A binding site that mixes greasy side chains with acidic ones sets a double problem: a binder must cover the nonpolar surface and still answer the charges around it. The site here belongs to the ribosome maturation factor RimM from an Acidimicrobiia bacterium, and the binder is a minibinder of 87 residues. Every structure and every outcome described below was computed, not measured in a laboratory.

Target sequence, RimM: MTSRKVGSFGKAHGLEGEIKFYPLVDADWFKAGTELRVEGRPYTIAAVRDHQEQLLLSIEGIRKRDVAETFRNLVAWTDAPPELDDAEYWLEDLVGLRALSVDGSSLGLVTEVIVGPAQARLVIQAGSDPATRRMEIPFVEELVPEVNLDTGTVVVDPPEGIEGIAE

Starting binder sequence: MARRRRENSSYVRLRPPTAEDLEIVERAARELGVRRSAAYVLLLFLGYRYLDGREVALARITEEEFRRLLRYARSSERYRRFIEANR

Backbone model:
């Protein structure tokens, strides 16, 4: 899939059409000329400004606050997403993978990826029932020797008893 | 003062441990007598739980914090069982 979520808009800032933006990819990706899709329509970034640790976007053709405010809470997509490094994975591509132990046993599906400031974790559940026991695996090479998006699988190597210490 | 944290992202990184992280993990593995993967998991979960709720890089753990984490690992039935299962 080529379309990716890259952030969401907050409220309008000032009177000249700037809009707060909450990025979900590196902020440096957003530049004048970058195209975003919002509710299926293309928009082009006219300018990007850093204000008090907030990203402010100006959109070509949008120069008034009342029009800028219509973007509030809308999600921005891109059809030309940033290229990820070999070791980086979109959350959308990880959720739904079949989780296998190193011995080939099925552990269930990745149902969620918990993003943290230092270390992401995969949530793996054997069944579709939300009450099904969860296994949380830190997303590090020592514990996740392989991610294979072509076969839709992830291989994990958790130490014995990991469920008992995650609570 | 607000602390900078990345709470949302559309993608995540699968990282190898840095040499500094690995040194701390291997030290914990030796001191607890467990396989490296078990030490890694233990340090990550204990760090989250007992170091001021912060998710921090292992290399930033101070000697005092390291000692505290190992004490917690040895003091709880749950963690002792984990250690024994992974010798």
């Amino acid at each position: 899939m080529t379309s990716r979520k890259v952030g969401s808009f907050g409220k309008a800032h000032g009177l000249e059409g700037e809009i707060k933006f909450y990025p979900l990819v590196d902020a440096d990706w957003f530049k004048a000329g970058t195209e975003l899709r919002v509710e299926g329509r293309p928009y082009t970034i006219a300018a990007v400004r850093d204000h008090q640790e907030q990203l402010l976007l100006s959109i070509e053709g949008i120069r008034k606050r009342d029009v800028a405010e219509t973007f509030r809470n809308l999600v921005a997509w891109t059809d030309a997403p940033p290229e990820l490094d070999d070791a980086e994975y979109w959350l959308e591509d990880l959720v739904g993978l079949r989780a296998l132990s190193v011995d080939g046993s099925s552990l269930g599906l990745v149902t969620e990826v918990i993003v943290g400031p230092a270390q992401a974790r995969l949530v793996i559940q054997a069944g579709s029932d939300p009450a099904t026991r969860r296994m949380e695996i830190p997303f590090v090479e020592e514990l996740v020797p392989e991610v294979n998006l072509d076969t839709g699988t992830v291989v994990v190597d958790p130490p014995e008893g990991i469920e008992g210490i995650a609570e | 003062m607000a602390r900078r944290r990345r709470e949302n992202s559309s993608y995540v990184r699968l990282r190898p441990p840095t040499a500094e992280d690995l040194e701390i993990v291997e030290r914990a593995a030796r001191e607890l007598g467990v396989r490296r993967s078990a030490a890694y998991v233990l340090l990550l979960f204990l760090g989250y739980r007992y170091l001021d709720g912060r998710e921090v890089a292992l290399a930033r753990i101070t000697e005092e914090e390291f000692r505290r984490l190992l004490r917690y690992a040895r003091s709880s039935e749950r963690y002792r069982r984990f250690i024994e299962a992974n010798r």

The target's nonpolar surface includes Leu24, Val25, Trp90, Phe139, Val140, Pro159, Ile162 and Ile165. Among these lie the acids Asp26, Asp85, Glu88, Glu141, Glu142, Asp157 and Glu160, with Arg121 as a basic exception. In the starting model, the binder's Tyr11, Val12 and Arg13 form a strand along the target, and Leu14 follows in a loop. Val41, Leu44 and Phe45 on helix 2, with Tyr79 and Phe82 on helix 4, cover much of the remaining nonpolar surface.

The model suggests that S9V + V56W leaves affinity for the target about where it was, so the best design so far is still the starting one. Both positions are in binder loops. The Ser9 side chain hydrogen-bonds to the backbone of target Leu24; Val9 gives that up and rests on Val115 instead. At position 56, valine only grazes Ala118, whereas tryptophan sits firmly against it. The new nonpolar contacts may offset the lost hydrogen bond.

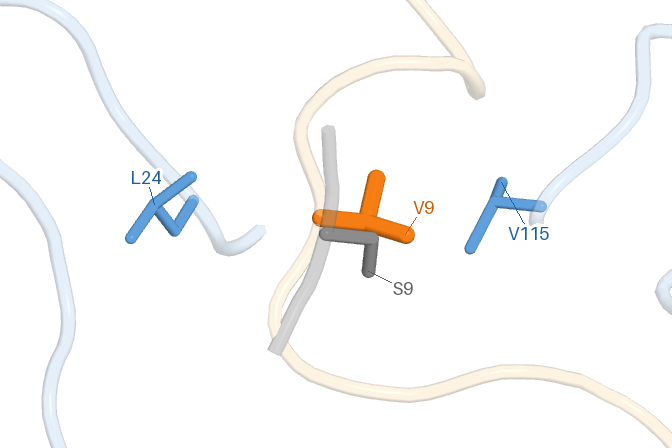
S9V beside target residues Leu24 and Val115, with the old side chain in gray, the new one in orange and the target in blue. Here and below, any dashes link polar atoms that lie close in one sampled model; some don't hold up in repeat predictions, and the text doesn't count them.

The E55W + F82Y variant binds the target about equally well, probably, and the best design so far is retained. In its loop, Glu55 lies against target Pro117 and forms a salt bridge with Arg121; Trp55 merely brushes Ala118. On helix 4, Phe82 touches Pro159, Glu160, Gly161 and Ile165, and Tyr82 keeps all but Glu160. Tyrosine's retained aromatic ring may explain why so much of that contact survives.

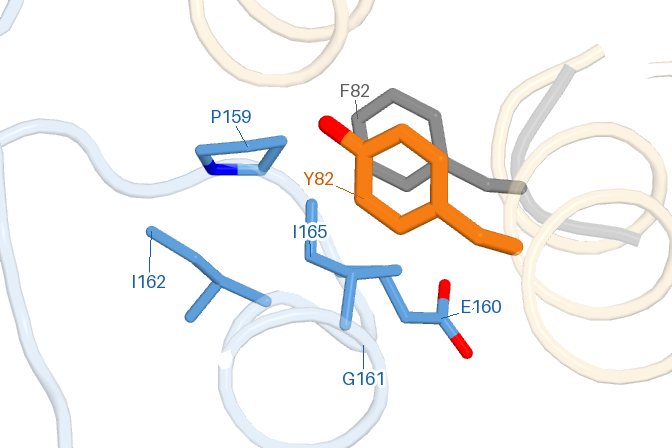
F82Y beside target residues Pro159, Glu160, Gly161, Ile162 and Ile165.

Predicted affinity for the target after L14V + F82K: greatly reduced. The mutations are not carried forward. In the best design so far, Leu14 pairs through its backbone with target Ala87 and buries its side chain against Phe139, Val140, Glu141 and Val144, while Phe82 covers the patch around Pro159 and Ile165. The model of this variant is too uncertain for its new contacts to be read. A smaller side chain at 14 and a charge in place of an aromatic ring at 82 could each weaken nonpolar contact, but the pair does not show which matters more.

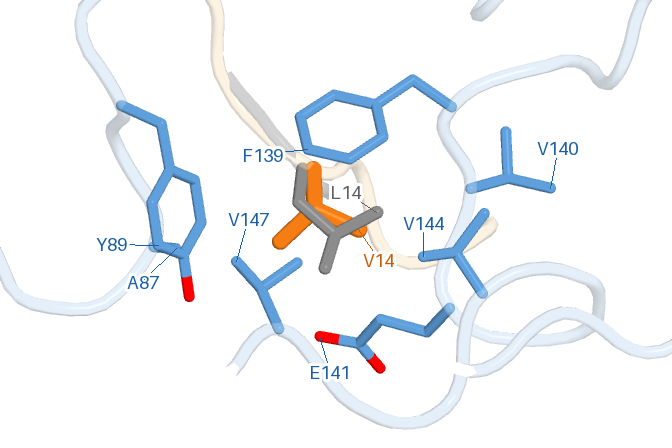
L14V beside target residues Ala87, Tyr89, Phe139, Val140, Glu141, Val144 and Val147.

In the R6E variant, the binder's hold on the target is essentially unchanged, according to the model, and the best design so far stands. Arg6, in the loop near the start of the chain, makes only light contact with target Leu24, Val115, Gly116 and Pro117; Glu6 grazes just Val115 and Gly116. Meanwhile the binder's Arg4 settles against Leu24 and Val25 and forms a salt bridge with Asp26. That neighboring arginine may compensate for the reversed charge.

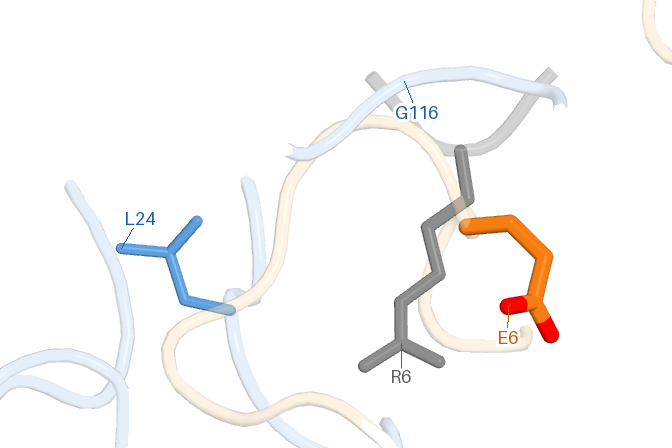
R6E beside target residues Leu24 and Gly116.

The model suggests that R15T leaves affinity for the target higher than before, and this variant becomes the best design so far. Position 15 lies in the loop after the binder's strand. Arg15 pairs through its backbone with target Glu141; Thr15 keeps that pairing and adds another with Phe139. The extra backbone pairing may account for the gain, since the threonine side chain itself shows no listed contact.

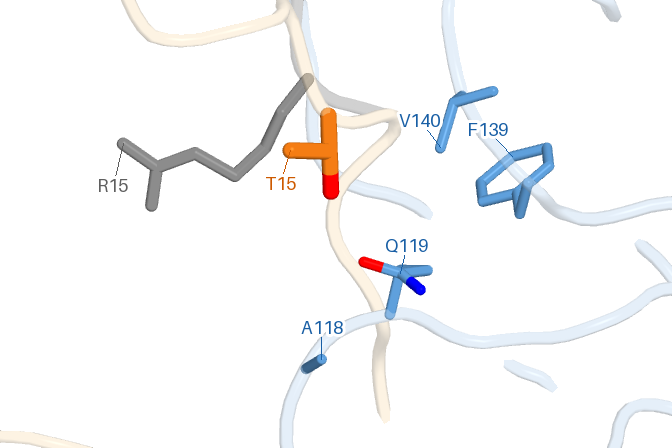
R15T beside target residues Ala118, Gln119, Phe139 and Val140.

The R4A + R49I variant binds the target about equally well, probably, so R15T remains the best design so far. Neither Arg4 nor Ala4 has a steady contact with the target. On helix 2, the Arg49 side chain hydrogen-bonds to the backbone of target Glu167, and Ile49 has no steady partner. Elsewhere, the binder's Arg78 comes to rest on Gly164. The lost hydrogen bond may contribute little, or the new contact may cover for it.

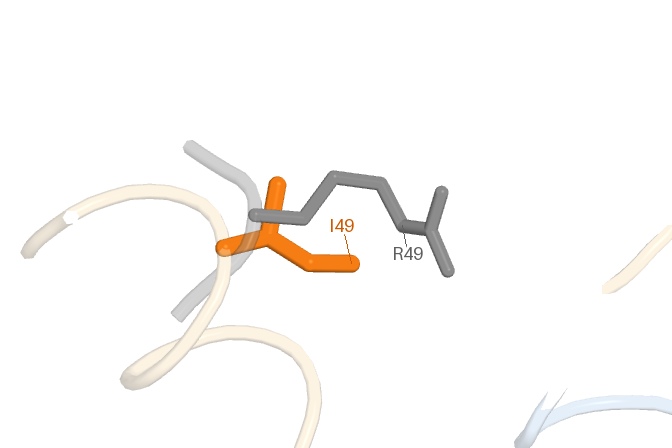
R49I, with the old binder laid onto the new pose and no target residue close enough to be drawn.

Predicted affinity for the target after A85V: essentially unchanged. The best design so far keeps its alanine. Position 85 is near the end of helix 4, where both Ala85 and Val85 lie against target Glu160. Valine is larger, but it reaches no additional partner, which fits the flat result.

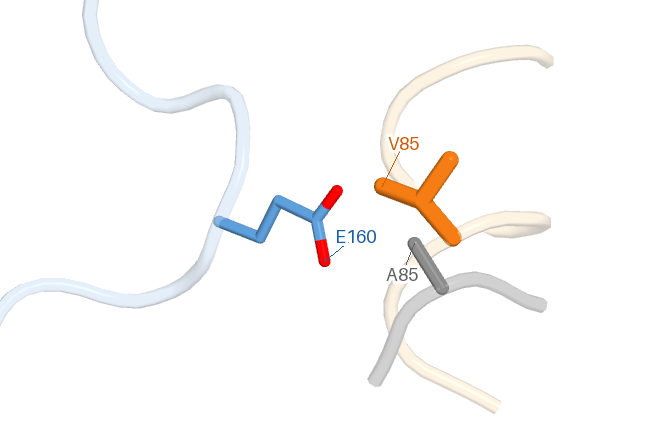
A85V beside target residue Glu160.

In the Y11D + R36Y variant, the binder's hold on the target is weaker, the model indicates, and the best design so far is kept. Tyr11, on the binder's strand, spreads over target Val25, Leu84, Glu88 and Trp90. Asp11 retains only Leu84 and Trp90 and brings a negative charge close to that of Glu88. On helix 2, Arg36 forms a salt bridge with Glu142, while Tyr36 simply lies against it. Repulsion at position 11 and the lost salt bridge at 36 are both plausible causes, and the variant cannot separate them.

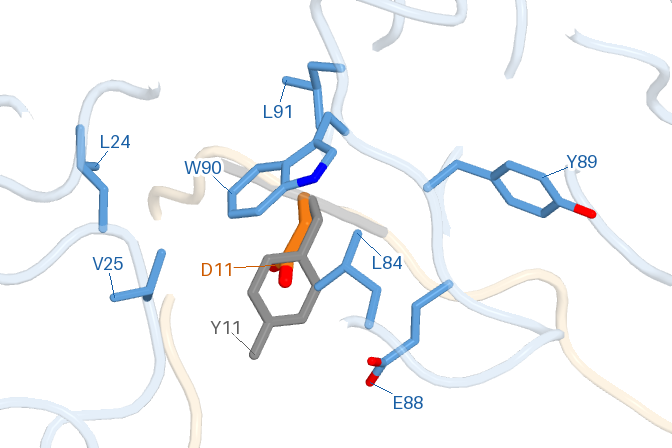
Y11D beside target residues Leu24, Val25, Leu84, Glu88, Tyr89, Trp90 and Leu91.

The model suggests that R6G + R13Y leaves affinity for the target about where it was, and neither mutation is adopted. In the loop, Arg6 rests on target Pro117, while Gly6 only skims Val115 and Gly116. On the strand, Arg13 forms salt bridges with Asp85 and Glu88 and lies along Glu88; Tyr13 sits against Ala87 instead. The binder's Arg5 gains a salt bridge with Glu88, while Arg49 loses its hydrogen bond to the Glu167 backbone. Arg5 may replace part of the charge pairing lost at position 13.

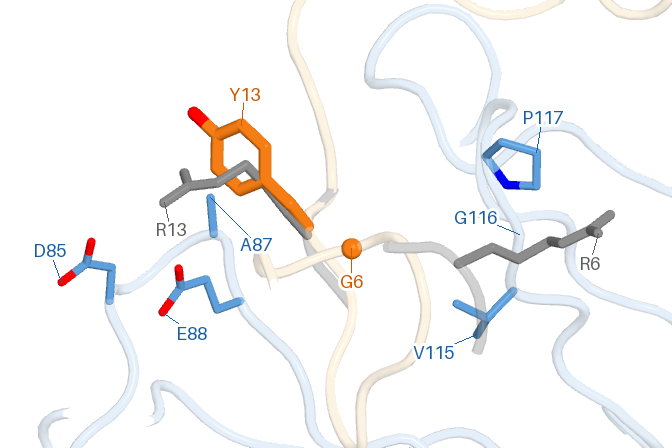
R13Y and R6G beside target residues Asp85, Ala87, Glu88, Val115, Gly116 and Pro117.

The L14A + R35K variant binds the target worse, probably, and the best design so far is unchanged. Leu14 touches target Phe139, Val140, Glu141 and Val144; Ala14 reaches only Phe139, though its backbone still pairs with Ala87. In another loop, Arg35 forms a salt bridge with Asp157, whereas Lys35 lies on Pro159. The binder's Arg6 also gains contact with Val25. The small alanine side chain leaves nonpolar surface uncovered, a likely contributor, but the change at 35 may share the blame.

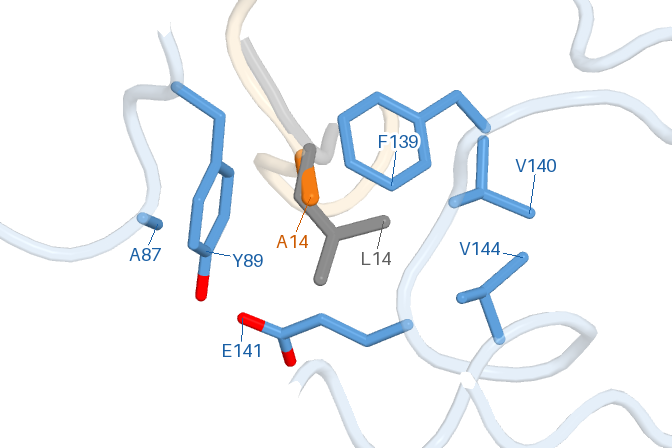
L14A beside target residues Ala87, Tyr89, Phe139, Val140, Glu141 and Val144.

Predicted affinity for the target after P16A + R54N: improved. The pair joins R15T in the best design so far. Both positions are in loops. Pro16 and Ala16 alike rest on target Glu141. Arg54 has no steady contact, while Asn54 lies against Pro117, a contact that neighboring Glu55 gives up. On helix 2, the binder's Phe45 also picks up Arg121. These modest rearrangements do not clearly explain the gain, nor do they show which mutation supplies it.

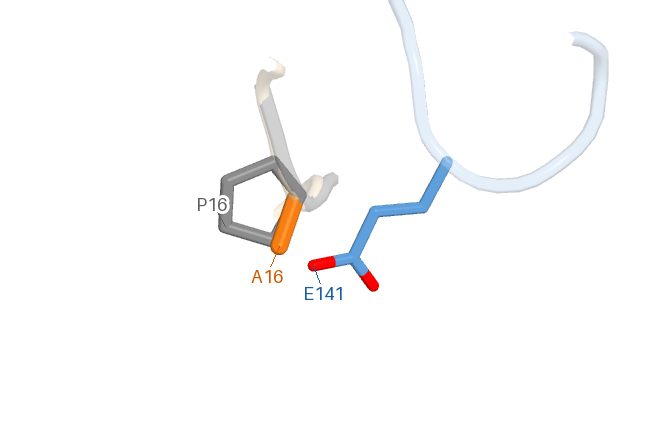
P16A beside target residue Glu141.

In the E7Q variant, the binder's hold on the target is about as strong as before, by the model's estimate, and Glu7 stays in the best design so far. This loop residue rests on target Pro117; Gln7 has only slight contact with Pro117 and Val115. Removing the charge costs no salt bridge, because Glu7 has none here, which may be why so little changes.

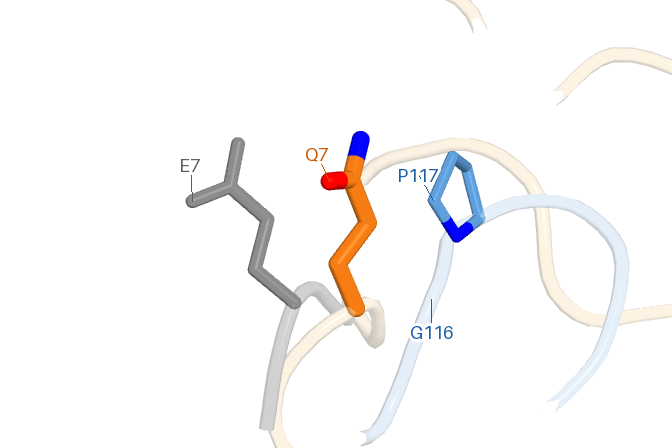
E7Q beside target residues Gly116 and Pro117.

The model suggests that S37R + F45Y leaves affinity for the target higher than before, and both mutations enter the best design so far. They sit on helix 2. Ser37 offers only a backbone hydrogen bond to target Glu142. The Arg37 side chain forms salt bridges with Glu142 and Asp157 and hydrogen-bonds to the backbones of both. Phe45 covers Arg121, Pro138, Ile162, Ile165 and Ala166; Tyr45 trades Arg121 for Glu136, adding a hydrogen bond to its backbone. Arg5 gains Pro117, while Val41 loses Ile162, Leu44 loses Gln119 and Phe82 loses Glu160. The new charge pairing and hydrogen bonding may outweigh those losses, though the two mutations' shares are unknown.

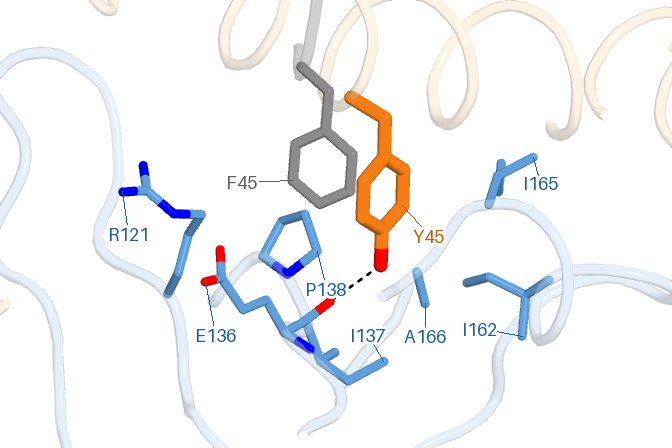
F45Y beside target residues Arg121, Glu136, Ile137, Pro138, Ile162, Ile165 and Ala166.

The Y45D variant binds the target worse, probably, so Tyr45 stays in the best design so far. Asp45 forms a salt bridge with target Arg121 but otherwise touches only Ile165, giving up Tyr45's hydrogen bond to the Glu136 backbone and its contacts with Glu136, Pro138, Ile162 and Ala166. Elsewhere, Val41 regains Ile162 and Arg78 hydrogen-bonds to the Ile165 backbone, while Arg49 loses its bond to Glu167. One salt bridge apparently does not repay the loss of an aromatic ring over a largely nonpolar patch.

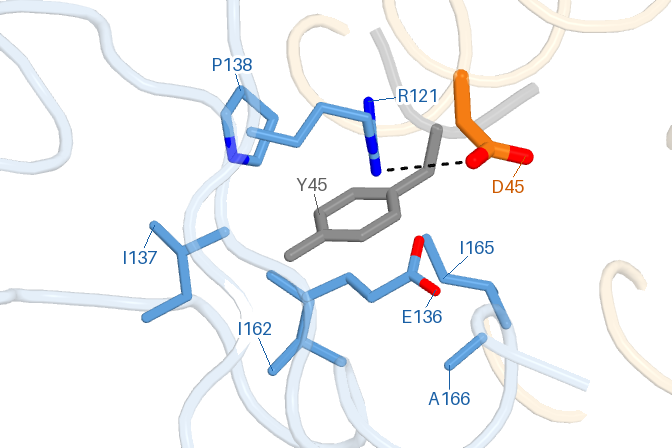
Y45D beside target residues Arg121, Glu136, Ile137, Pro138, Ile162, Ile165 and Ala166.

Predicted affinity for the target after L14F + R37K: greatly reduced. Leu14 and Arg37 are both retained in the best design so far. Phe14 preserves all of leucine's contacts and adds side-chain contact with target Ala87. Lys37 keeps its salt bridge and backbone hydrogen bond at Asp157 but loses both at Glu142, though it still touches that residue and also Leu143. Val41 gains Ile162; Arg5 loses Pro117, Leu44 loses Val140 and Arg49 loses its bond to Glu167. The contacts do not fully explain so large a drop. Phenylalanine's bulk may fit poorly, but the pairing leaves that open.

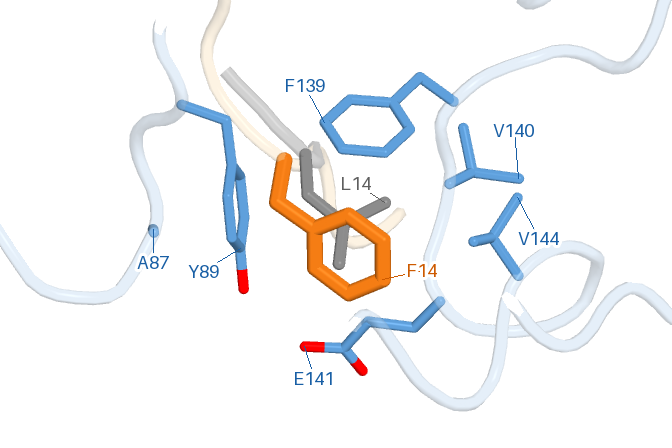
L14F beside target residues Ala87, Tyr89, Phe139, Val140, Glu141 and Val144.

In the T15E + Y79F variant, the binder's hold on the target is weaker, the model predicts, and the best design so far is unaltered. Glu15 keeps threonine's backbone pairings with target Phe139 and Glu141 and adds contact with Gln119. On helix 4, Tyr79 and Phe79 both rest on Ile165. Elsewhere, Arg37 loses its salt bridge and hydrogen bond at Glu142 while touching Leu143, Arg36 gains a salt bridge with Glu142, Val41 gains Ile162, and Ser10 loses Leu24. An added negative charge near an acidic stretch of the target may be unfavorable, although Y79F could also contribute.

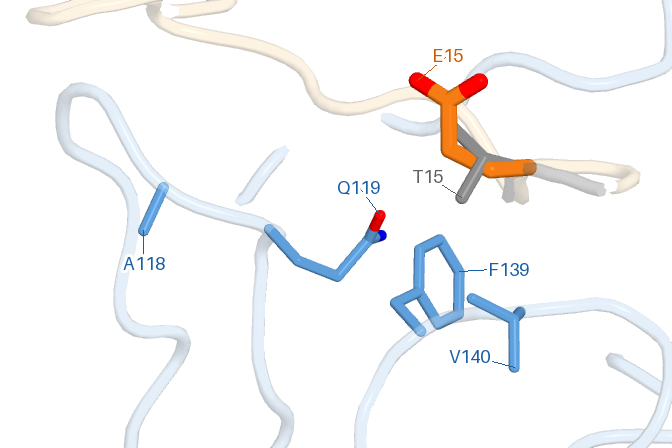
T15E beside target residues Ala118, Gln119, Phe139 and Val140.

The overall best is therefore the design carrying R15T, P16A, R54N, S37R and F45Y. Its predicted affinity is far higher than that of the starting design, and its interface is modeled with confidence.

Final binder sequence: MARRRRENSSYVRLTAPTAEDLEIVERAARELGVRRRAAYVLLLYLGYRYLDGNEVALARITEEEFRRLLRYARSSERYRRFIEANR

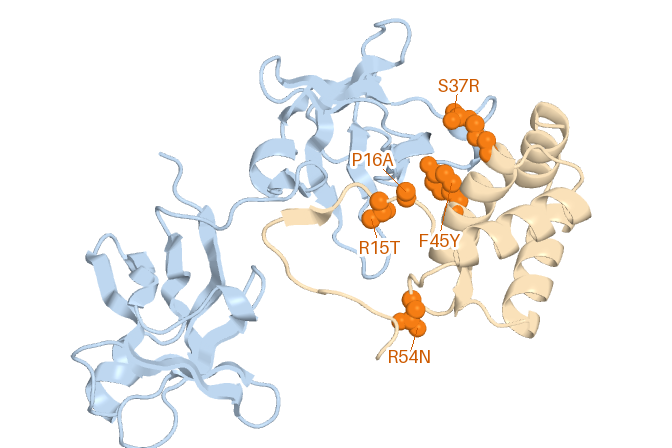
The whole final complex, with the target in pale blue, the binder in pale orange, and the side chains that differ from the start, at R15T, P16A, S37R, F45Y and R54N, as orange spheres.

What the predictions favor for this target is a nonpolar core matched by well-placed positive charge. Position 14 appears to want leucine: valine, alanine and phenylalanine all accompany predicted losses, though always beside a second mutation. Position 45 favors an aromatic side chain over aspartate, the clearest lesson there because Y45D was tested alone; tyrosine's advantage over phenylalanine is less certain, having arrived with S37R. Tyrosine at 11 and an aromatic residue at 82 also look suitable, with the same caution about paired mutations.

At position 15, threonine is predicted to be better than arginine, and glutamate is a doubtful choice. Arginine at 37 suits target Glu142 and Asp157, and its replacement by lysine coincides with a large predicted loss, again in a pair. Positions 6, 7 and 85 appear tolerant of the changes tried, so they are less likely to carry the interface. Above all, the predictions advise against placing acids beside the target's own acids, or giving up broad nonpolar contact for a single charge pair.